Side-chain variants of a minibinder against a bacterial HTH merR-type domain-containing protein

The site on this bacterial HTH merR-type domain-containing protein mixes hydrophobic side chains with many lysines and stretches of loop backbone. A binder must cover nonpolar surface while leaving charges and peptide groups either solvated or paired. The binding effects described here, like the structures, come from computation rather than experiment.

Target sequence: MKPKIKISESDPVYAIGIVSQLLQMPEWTLRALEKEGLVAPKRKFKKIRFYSMKDIKRLEYIHYLMDEKGVNISGVKVILEMEE

Starting sequence of the 93-residue minibinder: NLNGADLTIPEVRQIAADMAKKGVSPEEAAKQLKALIDNPPLVYYLFVIFIEEFPNASKKEAKIALKIFKEGESPVIKRDLEDILIELLKENQ

Computed backbone of the complex, before any changes:
């Protein structure tokens, strides 16, 4: 019987390709959101991004605000700041 | 405890470190780490652990490990694993 590996919500185990697939967001959008300071994935080997489940949930909310509510990036930043 | 007990990420890293200390080959270590994966996204992180705990593996050995970690994985996962190895090889330039 194969042991299970427990992943906490803070463990940065998800590479950008899986995050893109899970959220239906292009990788260039994920990179742009990082550049704008809206998400801070862990970097390995200078360029390889690893996201946690916390990061994914934050991105899902950002995607909802942008796609469903039509909020631009400046508005998303304000909303997230108010909620923090 | 490996007999059906859950493992944490630090415990998986300790398993890899112990294999390296005991002189287990990079190829055998990759096989053992791959066998622990029960959740597809973990393949990336366990490959990163392999790289970090076997820093003396040759380029040939790292490519063999890459093939082991890629086995049975989706095209997205295979591409991401290749990118990790490419970035590692660039850092040694």
């Amino acid at each position: 019987m194969k042991p299970k590996i427990k992943i906490s919500e803070s463990d940065p185990v998800y590479a950008i390709g899986i995050v893109s697939q899970l959220l239906q967001m292009p990788e260039w959008t994920l990179r742009a959101l990082e550049k704008e300071g809206l998400v801070a994935p862990k970097r390995k080997f200078k360029k390889i991004r690893f996201y946690s489940m916390k990061d994914i949930k934050r991105l899902e909310y950002i995607h909802y605000l942008m796609d469903e509510k039509g909020v631009n990036i400046s508005g998303v930043k304000v909303i997230l700041e108010m909620e923090e | 405890n490996l007999n059906g007990a859950d493992l944490t990420i630090p415990e998986v890293r300790q398993i890899a470190a112990d294999m390296a200390k005991k002189g287990v080959s990079p190829e055998e270590a990759a096989k053992q780490l791959k066998a622990l994966i029960d959740n597809p996204p973990l393949v990336y992180y366990l490959f990163v652990i392999f790289i970090e705990e076997f820093p003396n593996a040759s380029k040939k050995e790292a490519k063999i490990a890459l093939k082991i970690f890629k086995e049975g994985e989706s095209p997205v996962i295979k591409r991401d694993l290749e990118d990790i190895l490419i970035e590692l090889l660039k850092e040694n330039q």

Each variant is compared with the parent sequence, meaning the best design up to that point. Residues belong to the binder unless identified as the target's.

The D6I variant outperforms the starting design in silico and becomes the parent sequence. In its loop, D6 rests against target K6, whereas isoleucine only grazes target K4 and K6. Nearby, L2 gains contact with target P3, and A5 forms a backbone hydrogen bond with target K4. The benefit may therefore come from better alignment of the two chains, since β-branched residues favor an extended backbone.

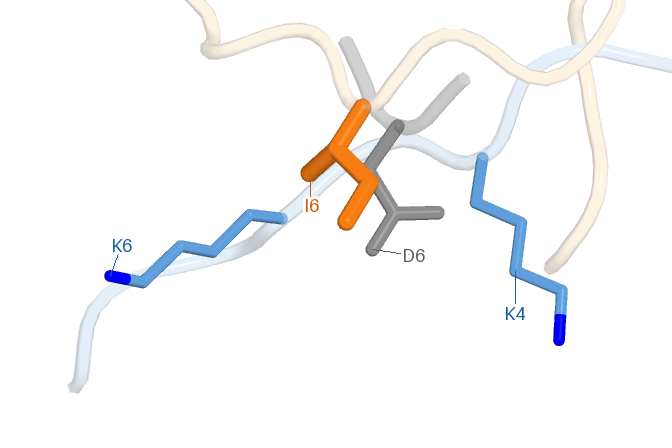
D6I beside target K4 and K6, with the old side chain in gray, the new one in orange and target residues in blue. In every panel, a dashed line is a polar contact in that particular model; the discussion ignores those that don't recur across predictions.

With D38P, predicted affinity decreases, and the edit is dropped. Loop residue D38 lies against target K4 and hydrogen-bonds to the backbone of target I5. Proline contacts target I5 without that bond, and neighboring I37 loses its backbone hydrogen bond to target K2. The ring may impose an unsuitable shape on this loop.

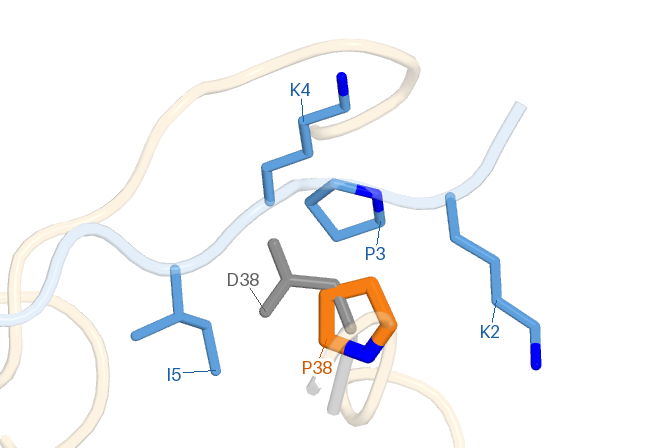
D38P with target K2, P3, K4 and I5.

E52P ranks lower than the parent sequence and is set aside. E52, in helix 3, forms a salt bridge with target K44 and touches target F45, while proline makes no lasting contact. I9, D38 and Y45 also lose interactions, which suggests a wider disturbance from placing proline within the helix.

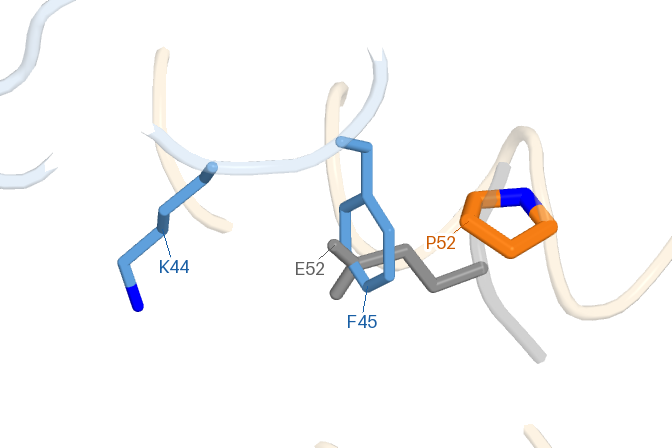
E52P with target K44 and F45.

N3E leaves predicted affinity about the same and is not retained. The loop asparagine sits against target M1, which glutamate scarcely reaches. This contact between chain ends appears to contribute little.

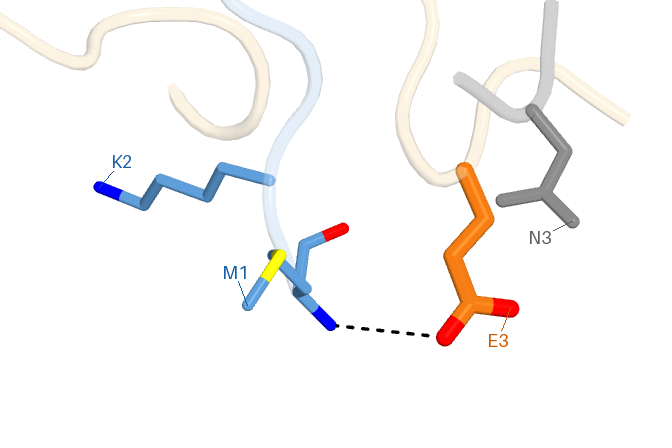
N3E near target M1 and K2.

The A35E edit is predicted to be tolerated, with no gain to carry forward. Both side chains at this helix 2 position only brush target K2, so the added charge finds no firm partner. L2 loses its contact with target P3 at no evident cost.

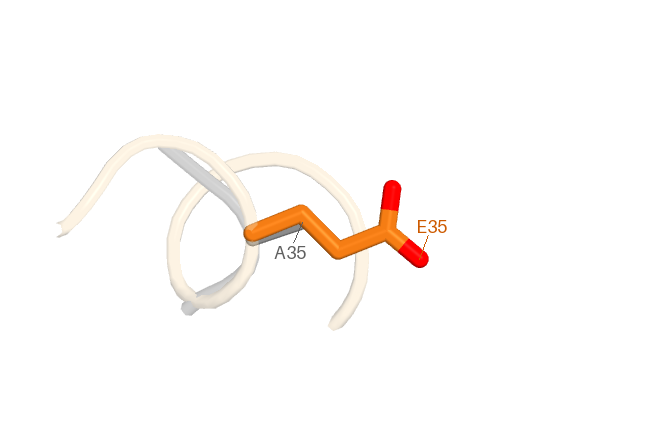
A35E, with no target residue close enough to be drawn.

D80H ranks about level with the parent sequence, which keeps its aspartate. In this background D80, in helix 5, makes only marginal contact with target A15 and G17, and histidine has no stable partner. There seems to be little interaction to lose.

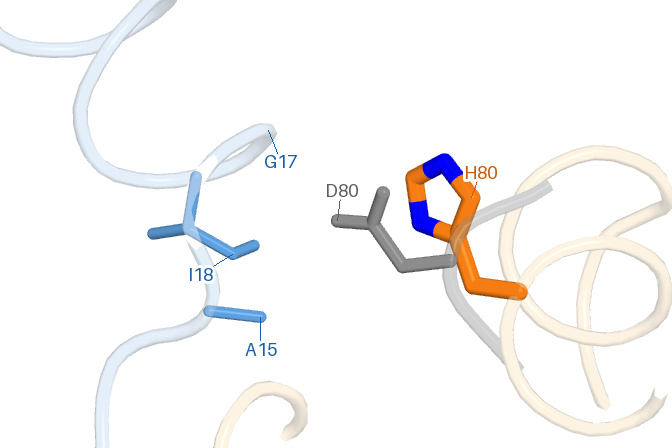
D80H with target A15, G17 and I18.

The V48D variant is a poorer predicted binder and is discarded. V48 projects from helix 3 onto target K44, F45 and F50. The aspartate variant cannot be placed reliably on the target, so its contacts are unknown. A plausible cause is the cost of burying a carboxylate against aromatic rings, even with a lysine nearby.

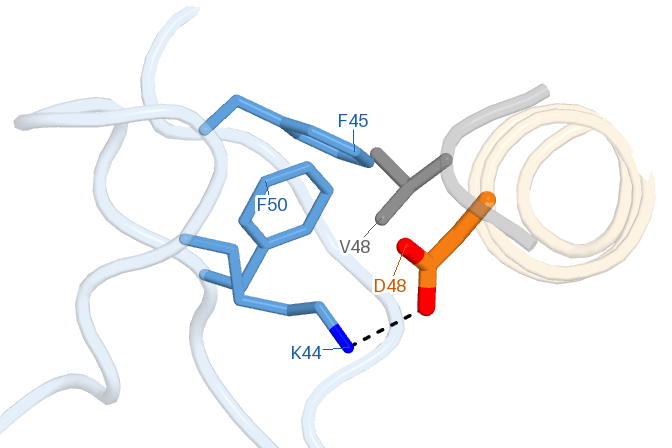
V48D with target K44, F45 and F50.

E52Y performs much like the parent sequence in silico and is not adopted. Tyrosine keeps the contact with target F45 but gives up the salt bridge to target K44. Elsewhere E91 reaches target K47, while L2, Y44 and Y45 lose some packing. The salt bridge thus looks replaceable, and the E52P penalty more likely reflects proline's effect on the backbone.

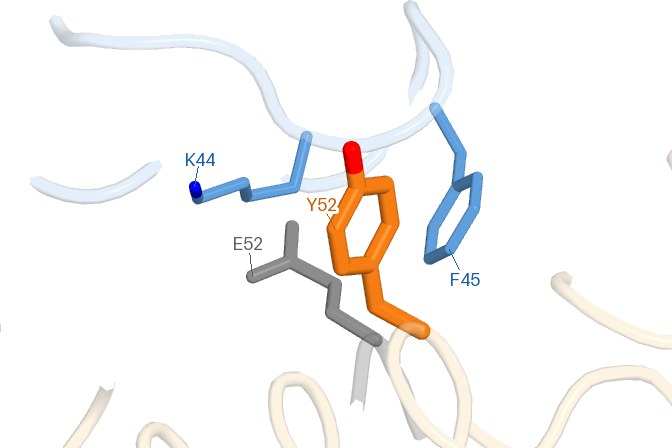
E52Y beside target K44 and F45.

Predicted affinity is essentially unchanged by I37D, and isoleucine stays. The backbone hydrogen bond from this loop position to target K2 disappears, with no steady contact replacing it. D38 also loses its packing against target K4 and its bond to target I5, and Y45 leaves target P12. Lost hydrogen bonds alone are therefore unlikely to explain the D38P result.

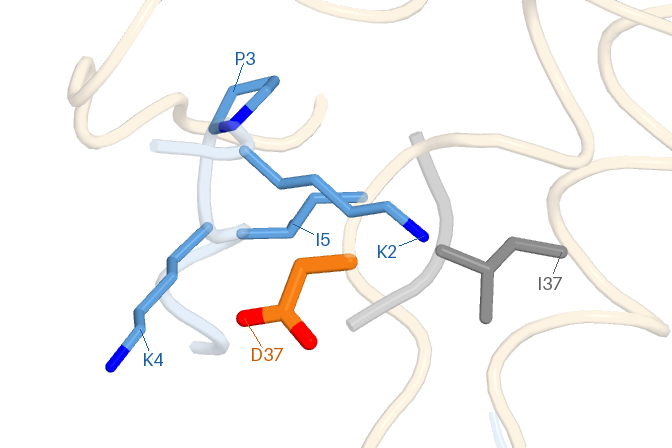
I37D with target K2, P3, K4 and I5.

E91Y is predicted to be neutral and is not kept. The helix 5 glutamate lies against target F45, and tyrosine extends this contact to target K46. Covering more of this target loop brings no apparent advantage.

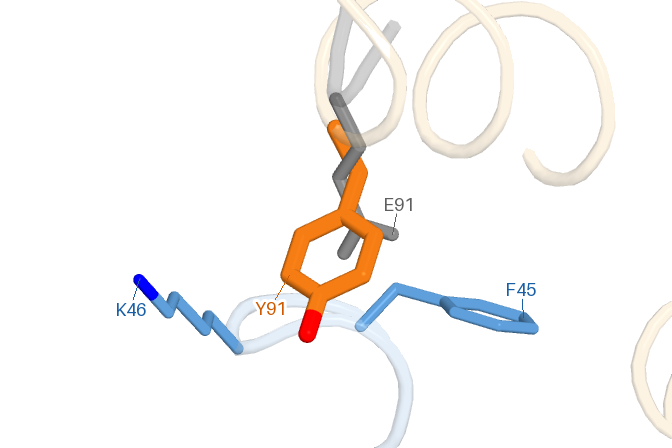
E91Y beside target F45 and K46.

The I37N variant ranks alongside the parent sequence without replacing it. Asparagine preserves the hydrogen bond to target K2, which is made through the backbone. P41 gains contact with target I18, while I9, Y45 and I84 lose contacts. Together with I37D, this suggests that position 37 does not need a hydrophobic side chain.

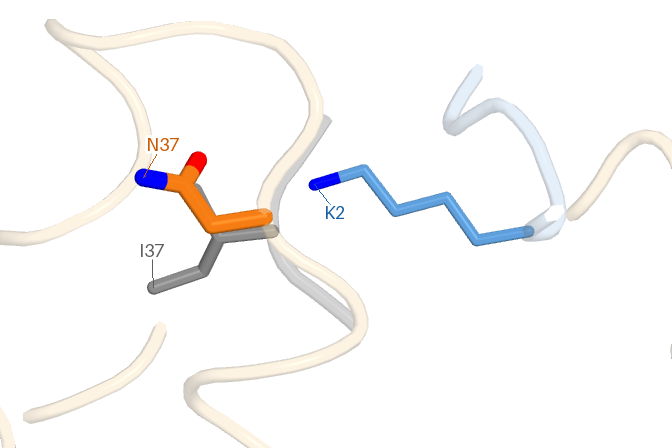
I37N next to target K2.

With I51L, predicted affinity increases, and the edit joins D6I in the parent sequence. Both isomers sit against target F45 from helix 3. With leucine, P41 meets target I18, and Y45 exchanges its contact with target P12 for one with target K44. Leucine favors helices more than isoleucine does and branches farther from the backbone, so it may seat this helix better against the ring.

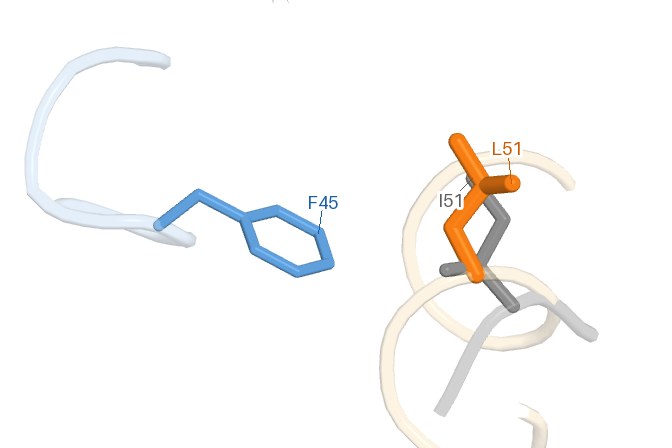
I51L beside target F45.

V12Q is predicted to be severely damaging and is rejected. V12, in helix 1, meets target I5, and glutamine still does, but now brings a longer, polar side chain to an aliphatic partner. I9 loses target V13, P41 loses target I18, and D38 loses its bond to target I5. New contacts from V76 and D80 around target A15 and G17 do not compensate. The likely problem is an amide where compact nonpolar packing is needed.

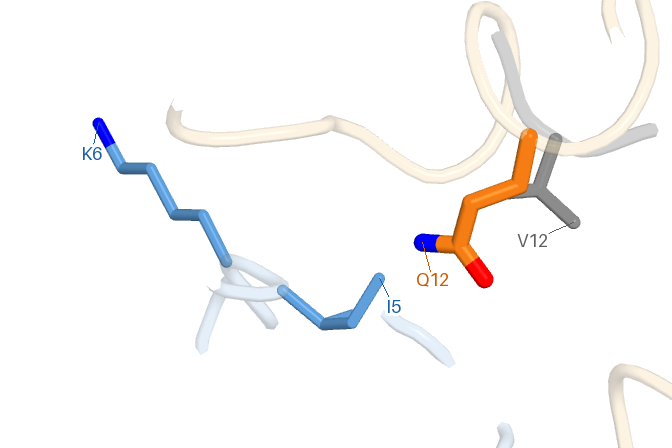
V12Q with target I5 and K6.

D38V underperforms by a wide margin in silico, so aspartate remains. D38 contacts target K4 and I5 and bonds to the latter's backbone, whereas valine lies against target K2. I37 loses its hydrogen bond to target K2, although Y45, I84 and E91 gain packing. Proline and valine are both nonpolar and conformationally restrictive, so aspartate may matter for the shape or solvation of the loop. The contacts alone do not explain so large a penalty.

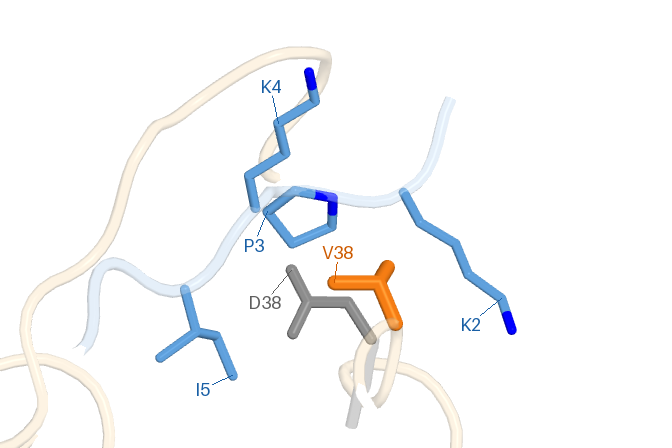
D38V with target K2, P3, K4 and I5.

The Y44P variant is a far better predicted binder and becomes the parent sequence. Y44 covers target A15 and I18, while proline touches only target A15. Helix 5 now engages the adjacent surface, with V76 against target G17 and I18 and I77 against target I18, although N3, I9 and Y45 lose contacts. Removing the bulky ring plausibly lets helix 5 settle onto the target helix. Position 44 also lies near the start of helix 3, where proline is generally easier to accommodate than farther along, as at position 52.

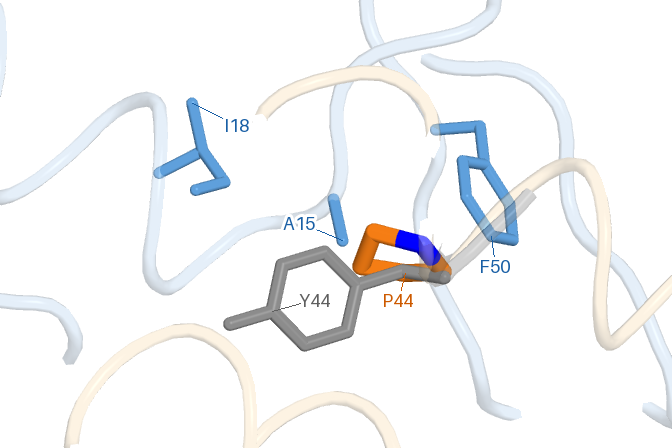
Y44P with target A15, I18 and F50.

I6V makes no appreciable difference to predicted affinity, and isoleucine is retained. Both residues only skim target K4 and K6. Their equivalence fits the idea that β-branching matters more here than side-chain size.

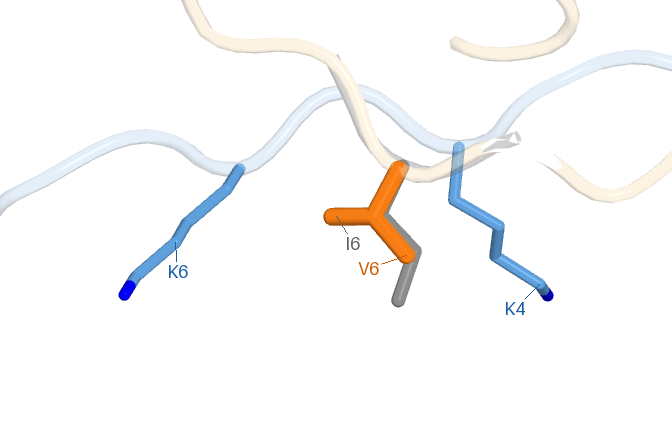
I6V near target K4 and K6.

A5L ranks about the same as the parent sequence and is not carried forward. Leucine keeps the loop's backbone hydrogen bond with target K4, consistent with a role that depends little on the side chain. I37 trades its bond to target K2 for contact with target I5, and V76 loses target I18, with no clear net effect.

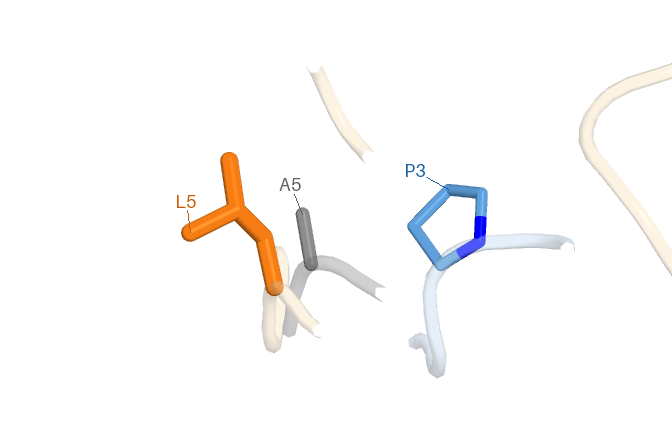
A5L beside target P3.

The best design overall is D6I/Y44P/I51L, which ranks far higher than the start and has a confidently predicted interface.

Final sequence: NLNGAILTIPEVRQIAADMAKKGVSPEEAAKQLKALIDNPPLVPYLFVIFLEEFPNASKKEAKIALKIFKEGESPVIKRDLEDILIELLKENQ

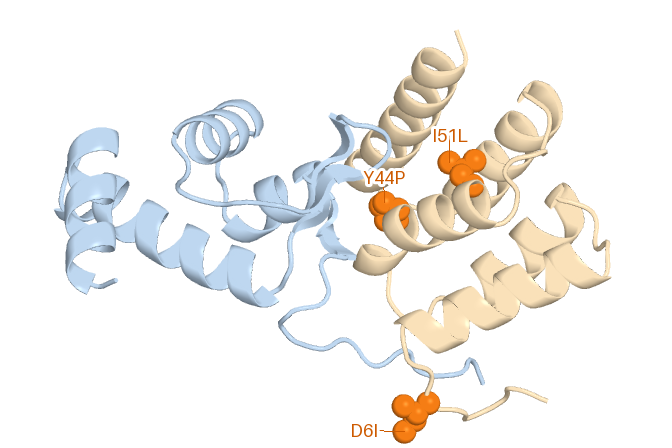
The whole final complex, with the target in pale blue, the binder in pale orange and the side chains changed by D6I/Y44P/I51L as orange spheres.

The predictions favor a binder that combines backbone pairing with closely fitted nonpolar surfaces. Along the target's N-terminal loop, A5 and L7 supply backbone hydrogen bonds to target K4 and K6, with isoleucine or valine preferred at position 6. V12 and L42 cover target I5, and position 12 favors compact, nonpolar valine over glutamine. Aspartate is preferred to proline or valine at position 38, possibly for structural reasons, since it is not among the final interface contacts.

Around target F45 and F50, the predictions favor hydrophobic V48 and leucine at position 51, with Y45, I84 and L88 completing the modelled patch. At target A15, G17 and I18, they favor proline over tyrosine at position 44, which appears to leave room for V76 and I77. Positions 3, 5, 35, 37, 80 and 91 tolerate the replacements tried, and position 52 accepts tyrosine despite losing its salt bridge. The changes to avoid are polar or charged groups at positions 12 and 48, restrictive nonpolar residues at position 38, and proline well inside helix 3.